Client: How does a binder cover a surface where greasy side chains lie among charged ones, given that burying a charge costs it its water? My site is a mostly helical patch on V-type proton ATPase subunit E from Deinococcus deserti.

Target: MALDKLLEQEAQSEIERIRAEARDRSQMIVAQAQERAQALIESRQRALETQRQAGIVRARSAADLDLNAARLTASESGMSQVYELVNQQITEITRVPEYRDILGRLIYQAREVITDAEAVEVNPAEAALARELVHDIAVRENPAIQGGVRVVARGGKSGITNTLAGRLERVRGELAPQVSRLLAE

Starting minibinder, 69 residues: SPLFRLFRKMAKKTEKKTDNPNIRKAIRLDWAALFFRLANGSGPYEELDEDDMEAIRAIAALFDDDDDD

Predicted structure:
Amino acid sequence: MALDKLLEQEAQSEIERIRAEARDRSQMIVAQAQERAQALIESRQRALETQRQAGIVRARSAADLDLNAARLTASESGMSQVYELVNQQITEITRVPEYRDILGRLIYQAREVITDAEAVEVNPAEAALARELVHDIAVRENPAIQGGVRVVARGGKSGITNTLAGRLERVRGELAPQVSRLLAE
Amino acid sequence: SPLFRLFRKMAKKTEKKTDNPNIRKAIRLDWAALFFRLANGSGPYEELDEDDMEAIRAIAALFDDDDDD
Repeated sequence: MALDKLLEQEAQSEIERIRAEARDRSQMIVAQAQERAQALIESRQRALETQRQAGIVRARSAADLDLNAARLTASESGMSQVYELVNQQITEITRVPEYRDILGRLIYQAREVITDAEAVEVNPAEAALARELVHDIAVRENPAIQGGVRVVARGGKSGITNTLAGRLERVRGELAPQVSRLLAE
Repeated sequence: SPLFRLFRKMAKKTEKKTDNPNIRKAIRLDWAALFFRLANGSGPYEELDEDDMEAIRAIAALFDDDDDD
């Protein structure tokens, strides 16, 4: 009688142990699945944020390139307009009394560069004035020169052109950074 | 100086051909640079340094001056 009751109690205790172990394994499987699901969610969230940040950087870079291209086009158009307006007015200077002083300065400046000058070439319309300013070397007519002078070195193969229009073209290059900034504002 | 007054007059005349104030300022700078290069006797291809640029800006400011003659 006592032996049968003892064996039955041991069997029930073993069944409860087996059920407890099965429950613990089941809980561990669920916990591991939850941890894995959370890790996947967090990994996806980090990947999406990285993709979002990369997309913003690319969009900003593209917009900056477009803006810079538009600014360069507008600045170039404005610089061309400035040049055209000033160049149109330069031709009127050749007709004023002060042009004698200007032409004299242009000749002097060119002759400082060409120290072995053979001749001064000027427009036919300016030749009479140039002959009043230059007495020691020949004055030649050259219809391709306007509003200034070409000083020719001995031997005739080299020289320098010093005209108001040529100076304006060089000034355009020298002032381009400042003029570009003005036109962008 | 007769040359200064000529270049100031030409700058103002050229500026009136546009209503854009930034183009007007650029025109004034171009005329001031042309005057500066003639007045200083520099060779036609000598480079401008920062002191030259400062002088050119000062001349351009004088061209904009509306004080009576």

Consultant: Each substitution has to be weighed for shape and charge, and each step compared with the baseline, the best design so far. Every structure and every gain, loss or tie here is computed rather than measured.

Client: What about changing binder Leu3 to Tyr, Leu6 to Tyr and Ile27 to Phe?

Consultant: That is predicted to weaken binding greatly, so the baseline stays. In the first helix, Leu6 touches target Ile93, Val96 and Glu98, whereas Tyr6 keeps only Val96. Tyr3 leaves target Ile102 and Arg105 for Glu98 and Asp101, and Phe27 adds target Leu85. The whole binder shifts, so blame is hard to assign.

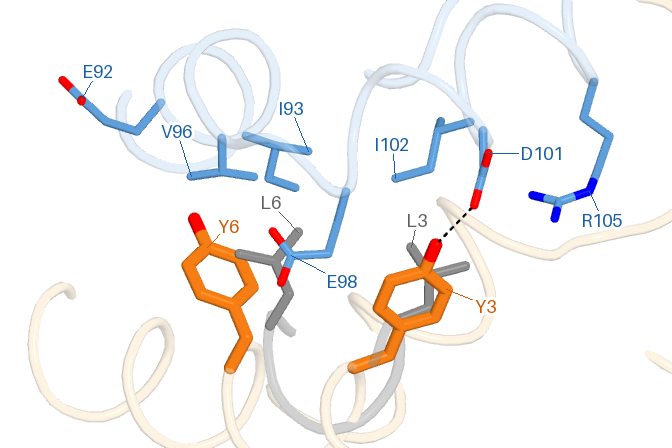
Leu6 to Tyr and Leu3 to Tyr, old side chains gray and new orange, with target Ile93, Val96, Asp101 and Ile102 in blue. The close-ups each come from a single predicted structure, whose polar contacts are dashed; the text follows the consensus of the predictions, so the two can differ.

Client: And Leu6 to Met, Ile23 to Phe and Trp31 to Phe?

Consultant: Predicted binding is about the same, and none is kept. Met6 and Phe31 retain their predecessors' partners. Phe23 reaches beyond target Val82 to Gly78, Gln81 and Leu183, but the binder's first helix loses some contacts.

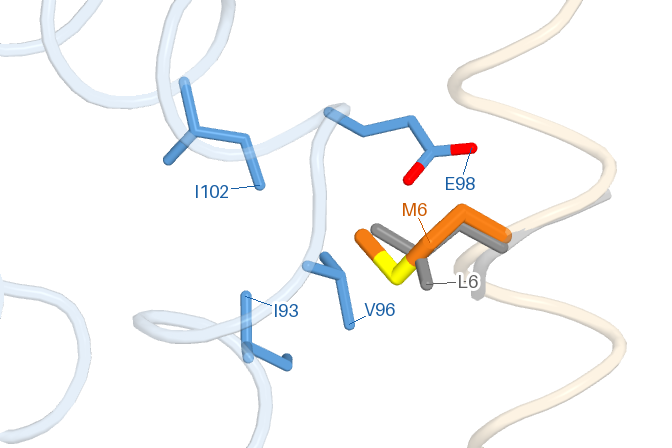
Leu6 to Met beside target Ile93, Val96 and Glu98.

Client: Leu6 to Phe, Arg24 to Lys and Met53 to Ile?

Consultant: This step is expected to help slightly and becomes the baseline. Phe6 keeps leucine's partners and adds target Ile102, perhaps filling that nonpolar patch better. Position 24 has no lasting contact either way, while 53, in the third helix, trades target Leu175 for Gln178.

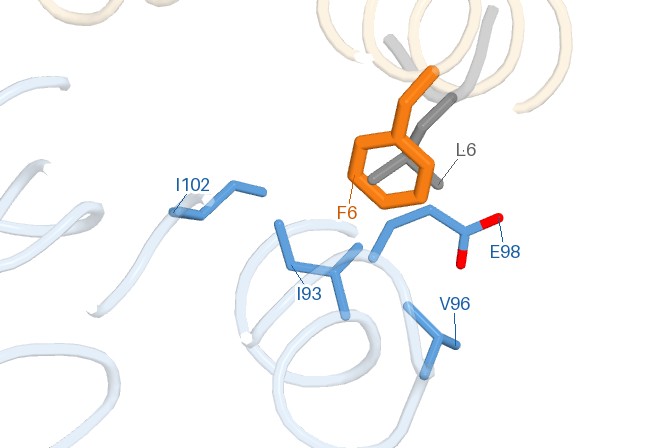
Leu6 to Phe with target Ile93, Val96 and Ile102.

Client: What of Lys25 to Arg, Ala26 to Ser and Glu54 to Ala?

Consultant: They are expected to hurt and are dropped. In the second helix, Arg25 exchanges packing against target Leu182 for a salt bridge to Glu185. Ser26 still meets target Val82, and position 54 stays off the interface. The lost packing may outweigh the new charge pair.

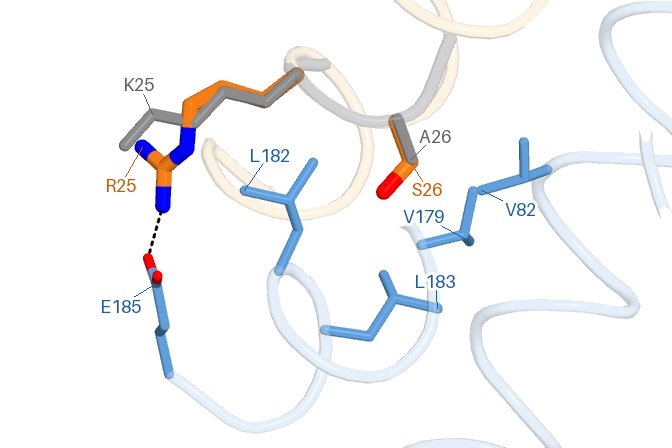
Ala26 to Ser and Lys25 to Arg near target Val82, Leu182 and Glu185.

Client: Leu48 to Phe with Arg57 to Glu?

Consultant: The pair is predicted to strengthen binding slightly, and both carry forward. In the binder's loop, Leu48 touches only target Glu174; Phe48 adds Val171, Leu175 and a backbone hydrogen bond to Glu174. Glu57 removes a positive charge near target Arg181. Better burial or less repulsion could be responsible.

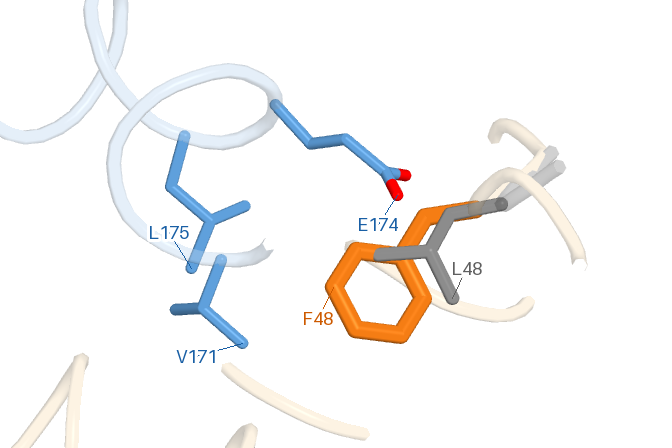
Leu48 to Phe with target Val171, Glu174 and Leu175.

Client: How about Leu29 to Gly, Ser42 to Tyr and Phe48 to Lys?

Consultant: Binding is predicted to weaken, so the baseline holds. Gly29 gives up most of leucine's contact with target Leu175, Gln178 and Leu182. Lys48 pairs with target Glu174 but abandons Val171 and Leu175, while Tyr42 keeps the backbone bond to target Arg167. Lost nonpolar coverage is the likely cost.

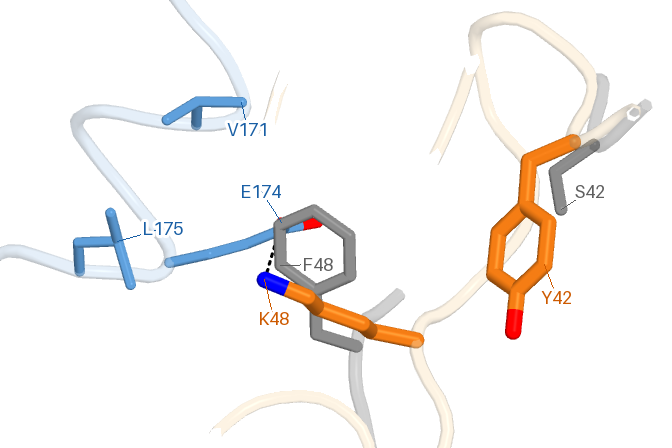
Phe48 to Lys and Ser42 to Tyr, shown with target Val171, Glu174 and Leu175.

Client: Asn22 to Tyr, Gly41 to Asn and Glu47 to His?

Consultant: This step is expected to hurt and is set aside. Asn22 touches target Leu182, Leu183 and Glu185, hydrogen bonding to the Glu185 backbone; Tyr22 retains only Leu182. Asn41 gains target Tyr108, and His47 hydrogen bonds to target Arg170 and Glu174, apparently without compensating.

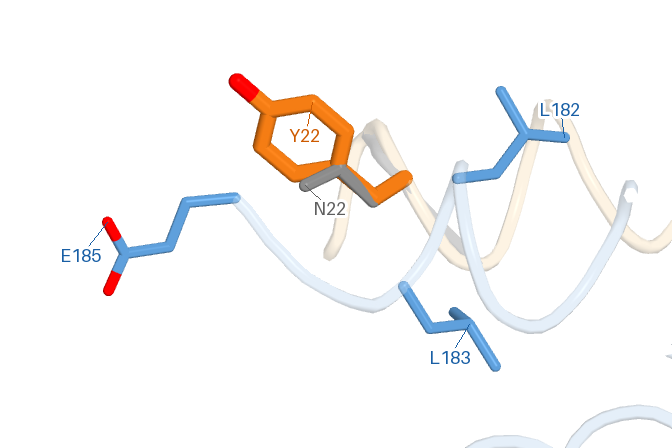
Asn22 to Tyr beside target Leu182, Leu183 and Glu185.

Client: Phe7 to Glu, Leu34 to Glu and Ser42 to Gln?

Consultant: These are predicted to weaken binding greatly, and none is kept. In the baseline, Phe7 rests on target Ile102, and Leu34 on target Arg167 and Leu168. Burying carboxylates there is probably costly, but the variant cannot be placed reliably, so its contacts are unknown.

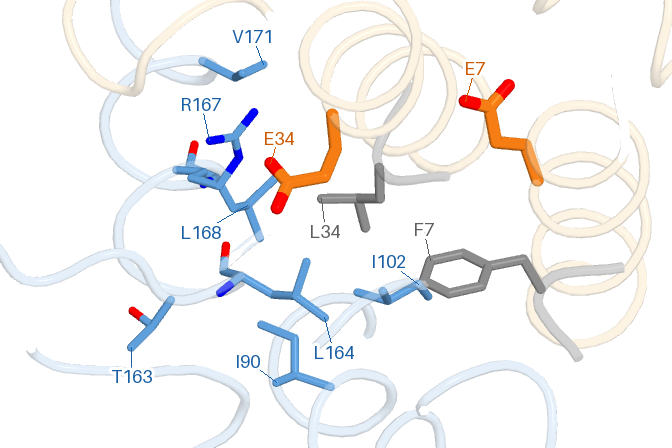
Leu34 to Glu and Phe7 to Glu with target Ile102, Arg167 and Leu168.

Client: What about Asp30 to Val, Ser42 to Met and Glu54 to Ala?

Consultant: Together they are expected to help, giving a new baseline. Midway along the second helix, Asp30 lies against target Leu168, whereas Val30 meets Tyr83 and Val86. Met42 keeps the backbone bond to target Arg167, and Ala54 has no steady partner. Removing a charge from nonpolar surroundings is a plausible reason, though valine is never tested alone.

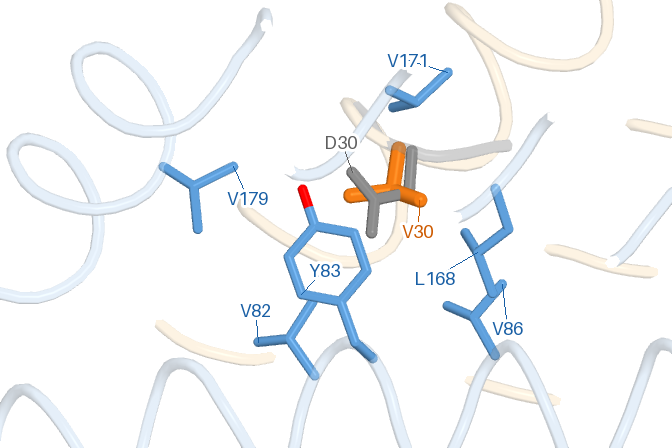
Asp30 to Val among target Tyr83, Val86 and Leu168.

Client: Met42 to Ala and Tyr45 to Asp?

Consultant: The expected effect is neutral, leaving the baseline alone. Ala42 makes the same backbone bond, suggesting that this side chain matters little. Asp45 swaps contact with target Ile160 for a salt bridge to Arg170.

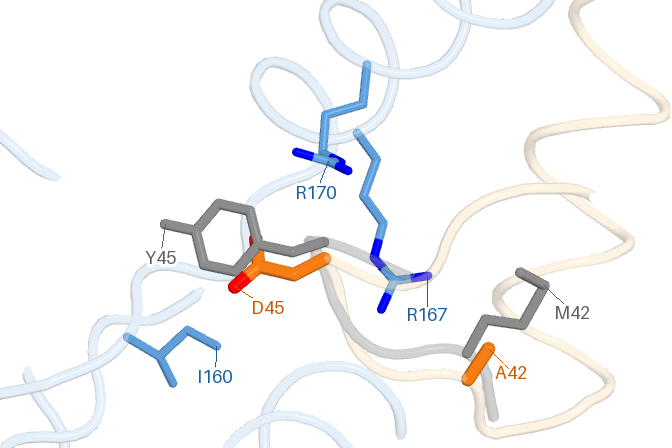
Tyr45 to Asp and Met42 to Ala near target Ile160, Arg167 and Arg170.

Client: Asn22 to Gln, Ala26 to Ser and Glu47 to Pro?

Consultant: No real change is predicted, so they are not adopted. Gln22, still an amide, preserves hydrogen bonding to the target's backbone, and Ser26 stays on target Val82. Pro47 removes a negative charge near target Glu174, but binder Arg37 loses its salt bridge there.

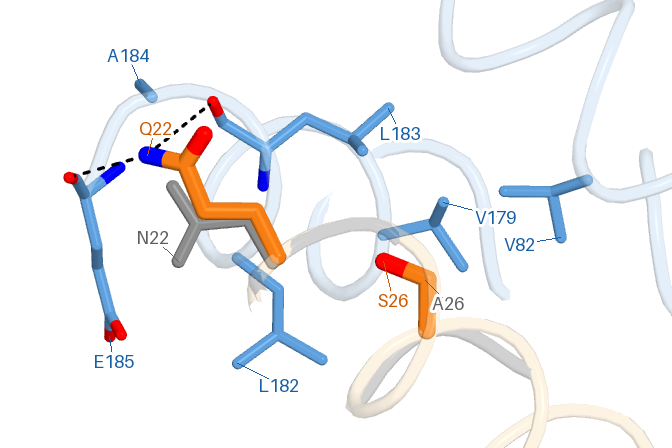
Asn22 to Gln and Ala26 to Ser with target Val82, Leu183 and Glu185.

Client: Lys13 to Gln and Phe48 to Asn?

Consultant: Predicted binding holds level, and the baseline stands. Asn48 loses the ring's contacts with target Val171 and Leu175 but adds a hydrogen bond to Glu174. Gln13 bonds to target Gln89, which lysine only grazes. These polar gains may offset the lost packing.

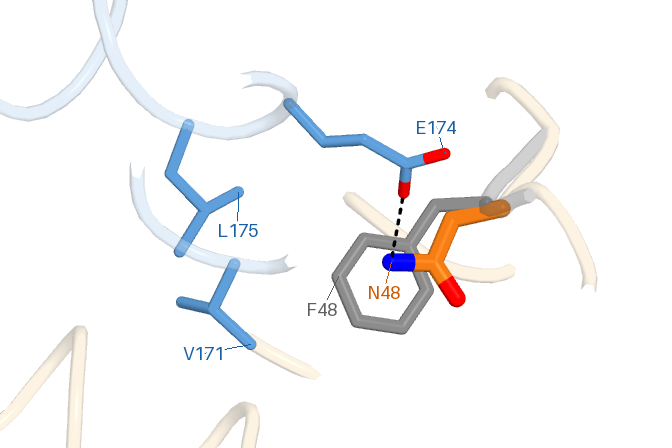
Phe48 to Asn beside target Val171, Glu174 and Leu175.

Client: Lys13 to Ala, Tyr45 to Asp and Glu50 to Asp?

Consultant: They are expected neither to help nor to hurt, and are left out. Asp45 again trades target Ile160 for Arg170, while positions 13 and 50 make little or no contact before or after.

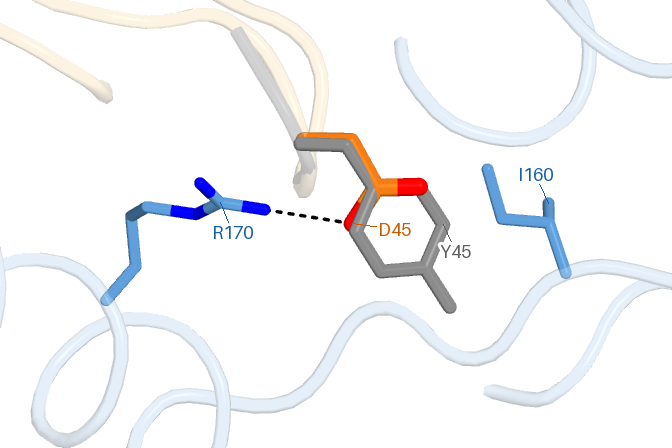
Tyr45 to Asp with target Ile160 and Arg170.

Client: Val30 to Ile and Arg37 to Gln?

Consultant: The prediction is roughly a tie, so neither is retained. Ile30 keeps valine's partners and adds target Val171 and Val179. Gln37 escapes repulsion from target Arg167 and Arg170 but forfeits the Glu174 salt bridge, so gains and losses may cancel.

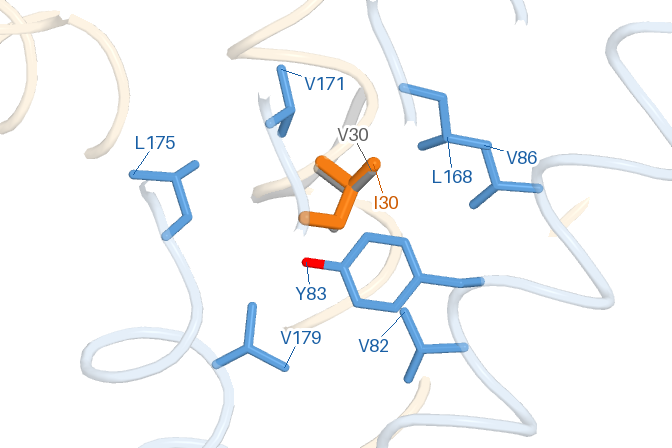
Val30 to Ile among target Tyr83, Val86, Val171 and Val179.

Client: Val30 to Met and Trp31 to Ile?

Consultant: This pair is predicted to weaken binding and is discarded. Met30 leaves target Tyr83 and Val86 for Val82, Val171 and Arg172. Ile31 keeps target Val86 but loses tryptophan's reach to Gln89 and Ile93. Either substitution could spoil the fit.

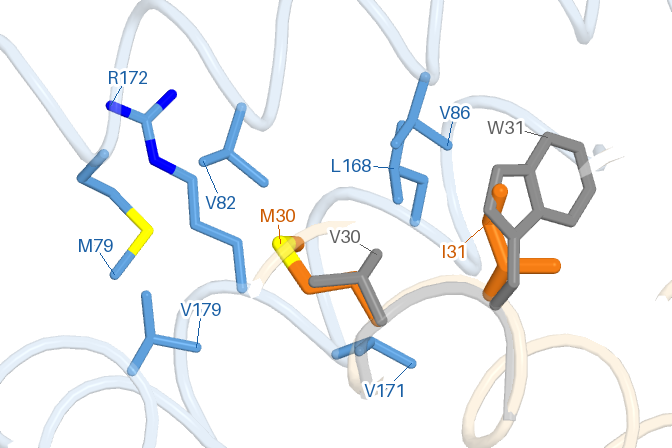
Val30 to Met and Trp31 to Ile with target Val82, Val86, Val171 and Arg172.

Client: Which design comes out best?

Consultant: This one: SPLFRFFRKMAKKTEKKTDNPNIKKAIRLVWAALFFRLANGMGPYEEFDEDDIAAIEAIAALFDDDDDD

It carries Leu6 to Phe, Arg24 to Lys, Asp30 to Val, Ser42 to Met, Leu48 to Phe, Met53 to Ile, Glu54 to Ala and Arg57 to Glu. Together they are predicted to strengthen binding greatly over the start, with a confidently modelled interface.

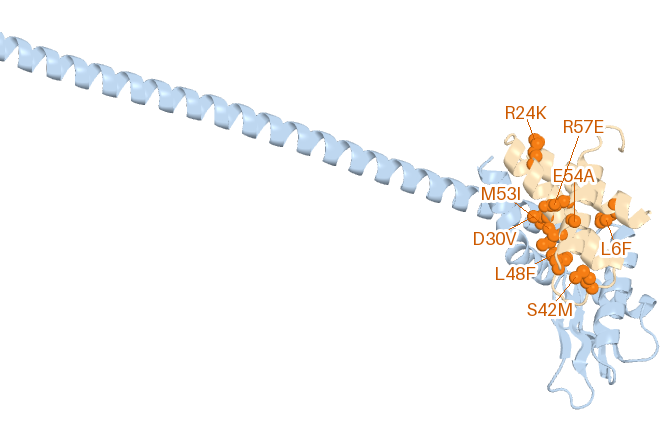
The final complex, target pale blue and binder pale orange, with substituted side chains as orange spheres.

Client: So what does this target want?

Consultant: The predictions favor a nonpolar core: binder Phe6 and Phe7 around target Ile102, valine or isoleucine at 30 and an aromatic at 31 against target Val86, and leucines at 29 and 34 on target Leu175 and Leu168, respectively. Around that core, they favor an amide at binder 22 to bond with the target's backbone, and Phe48, although asparagine there ties when accompanied by Gln13. Binder positions 13, 42 and 45 appear tolerant.

They disfavor acids at binder 7, 30 and 34, tyrosines at 3, 6 and 22, and giving up packing at 25, 29 or 31. Because the substitutions come in groups, each of these preferences is an inference.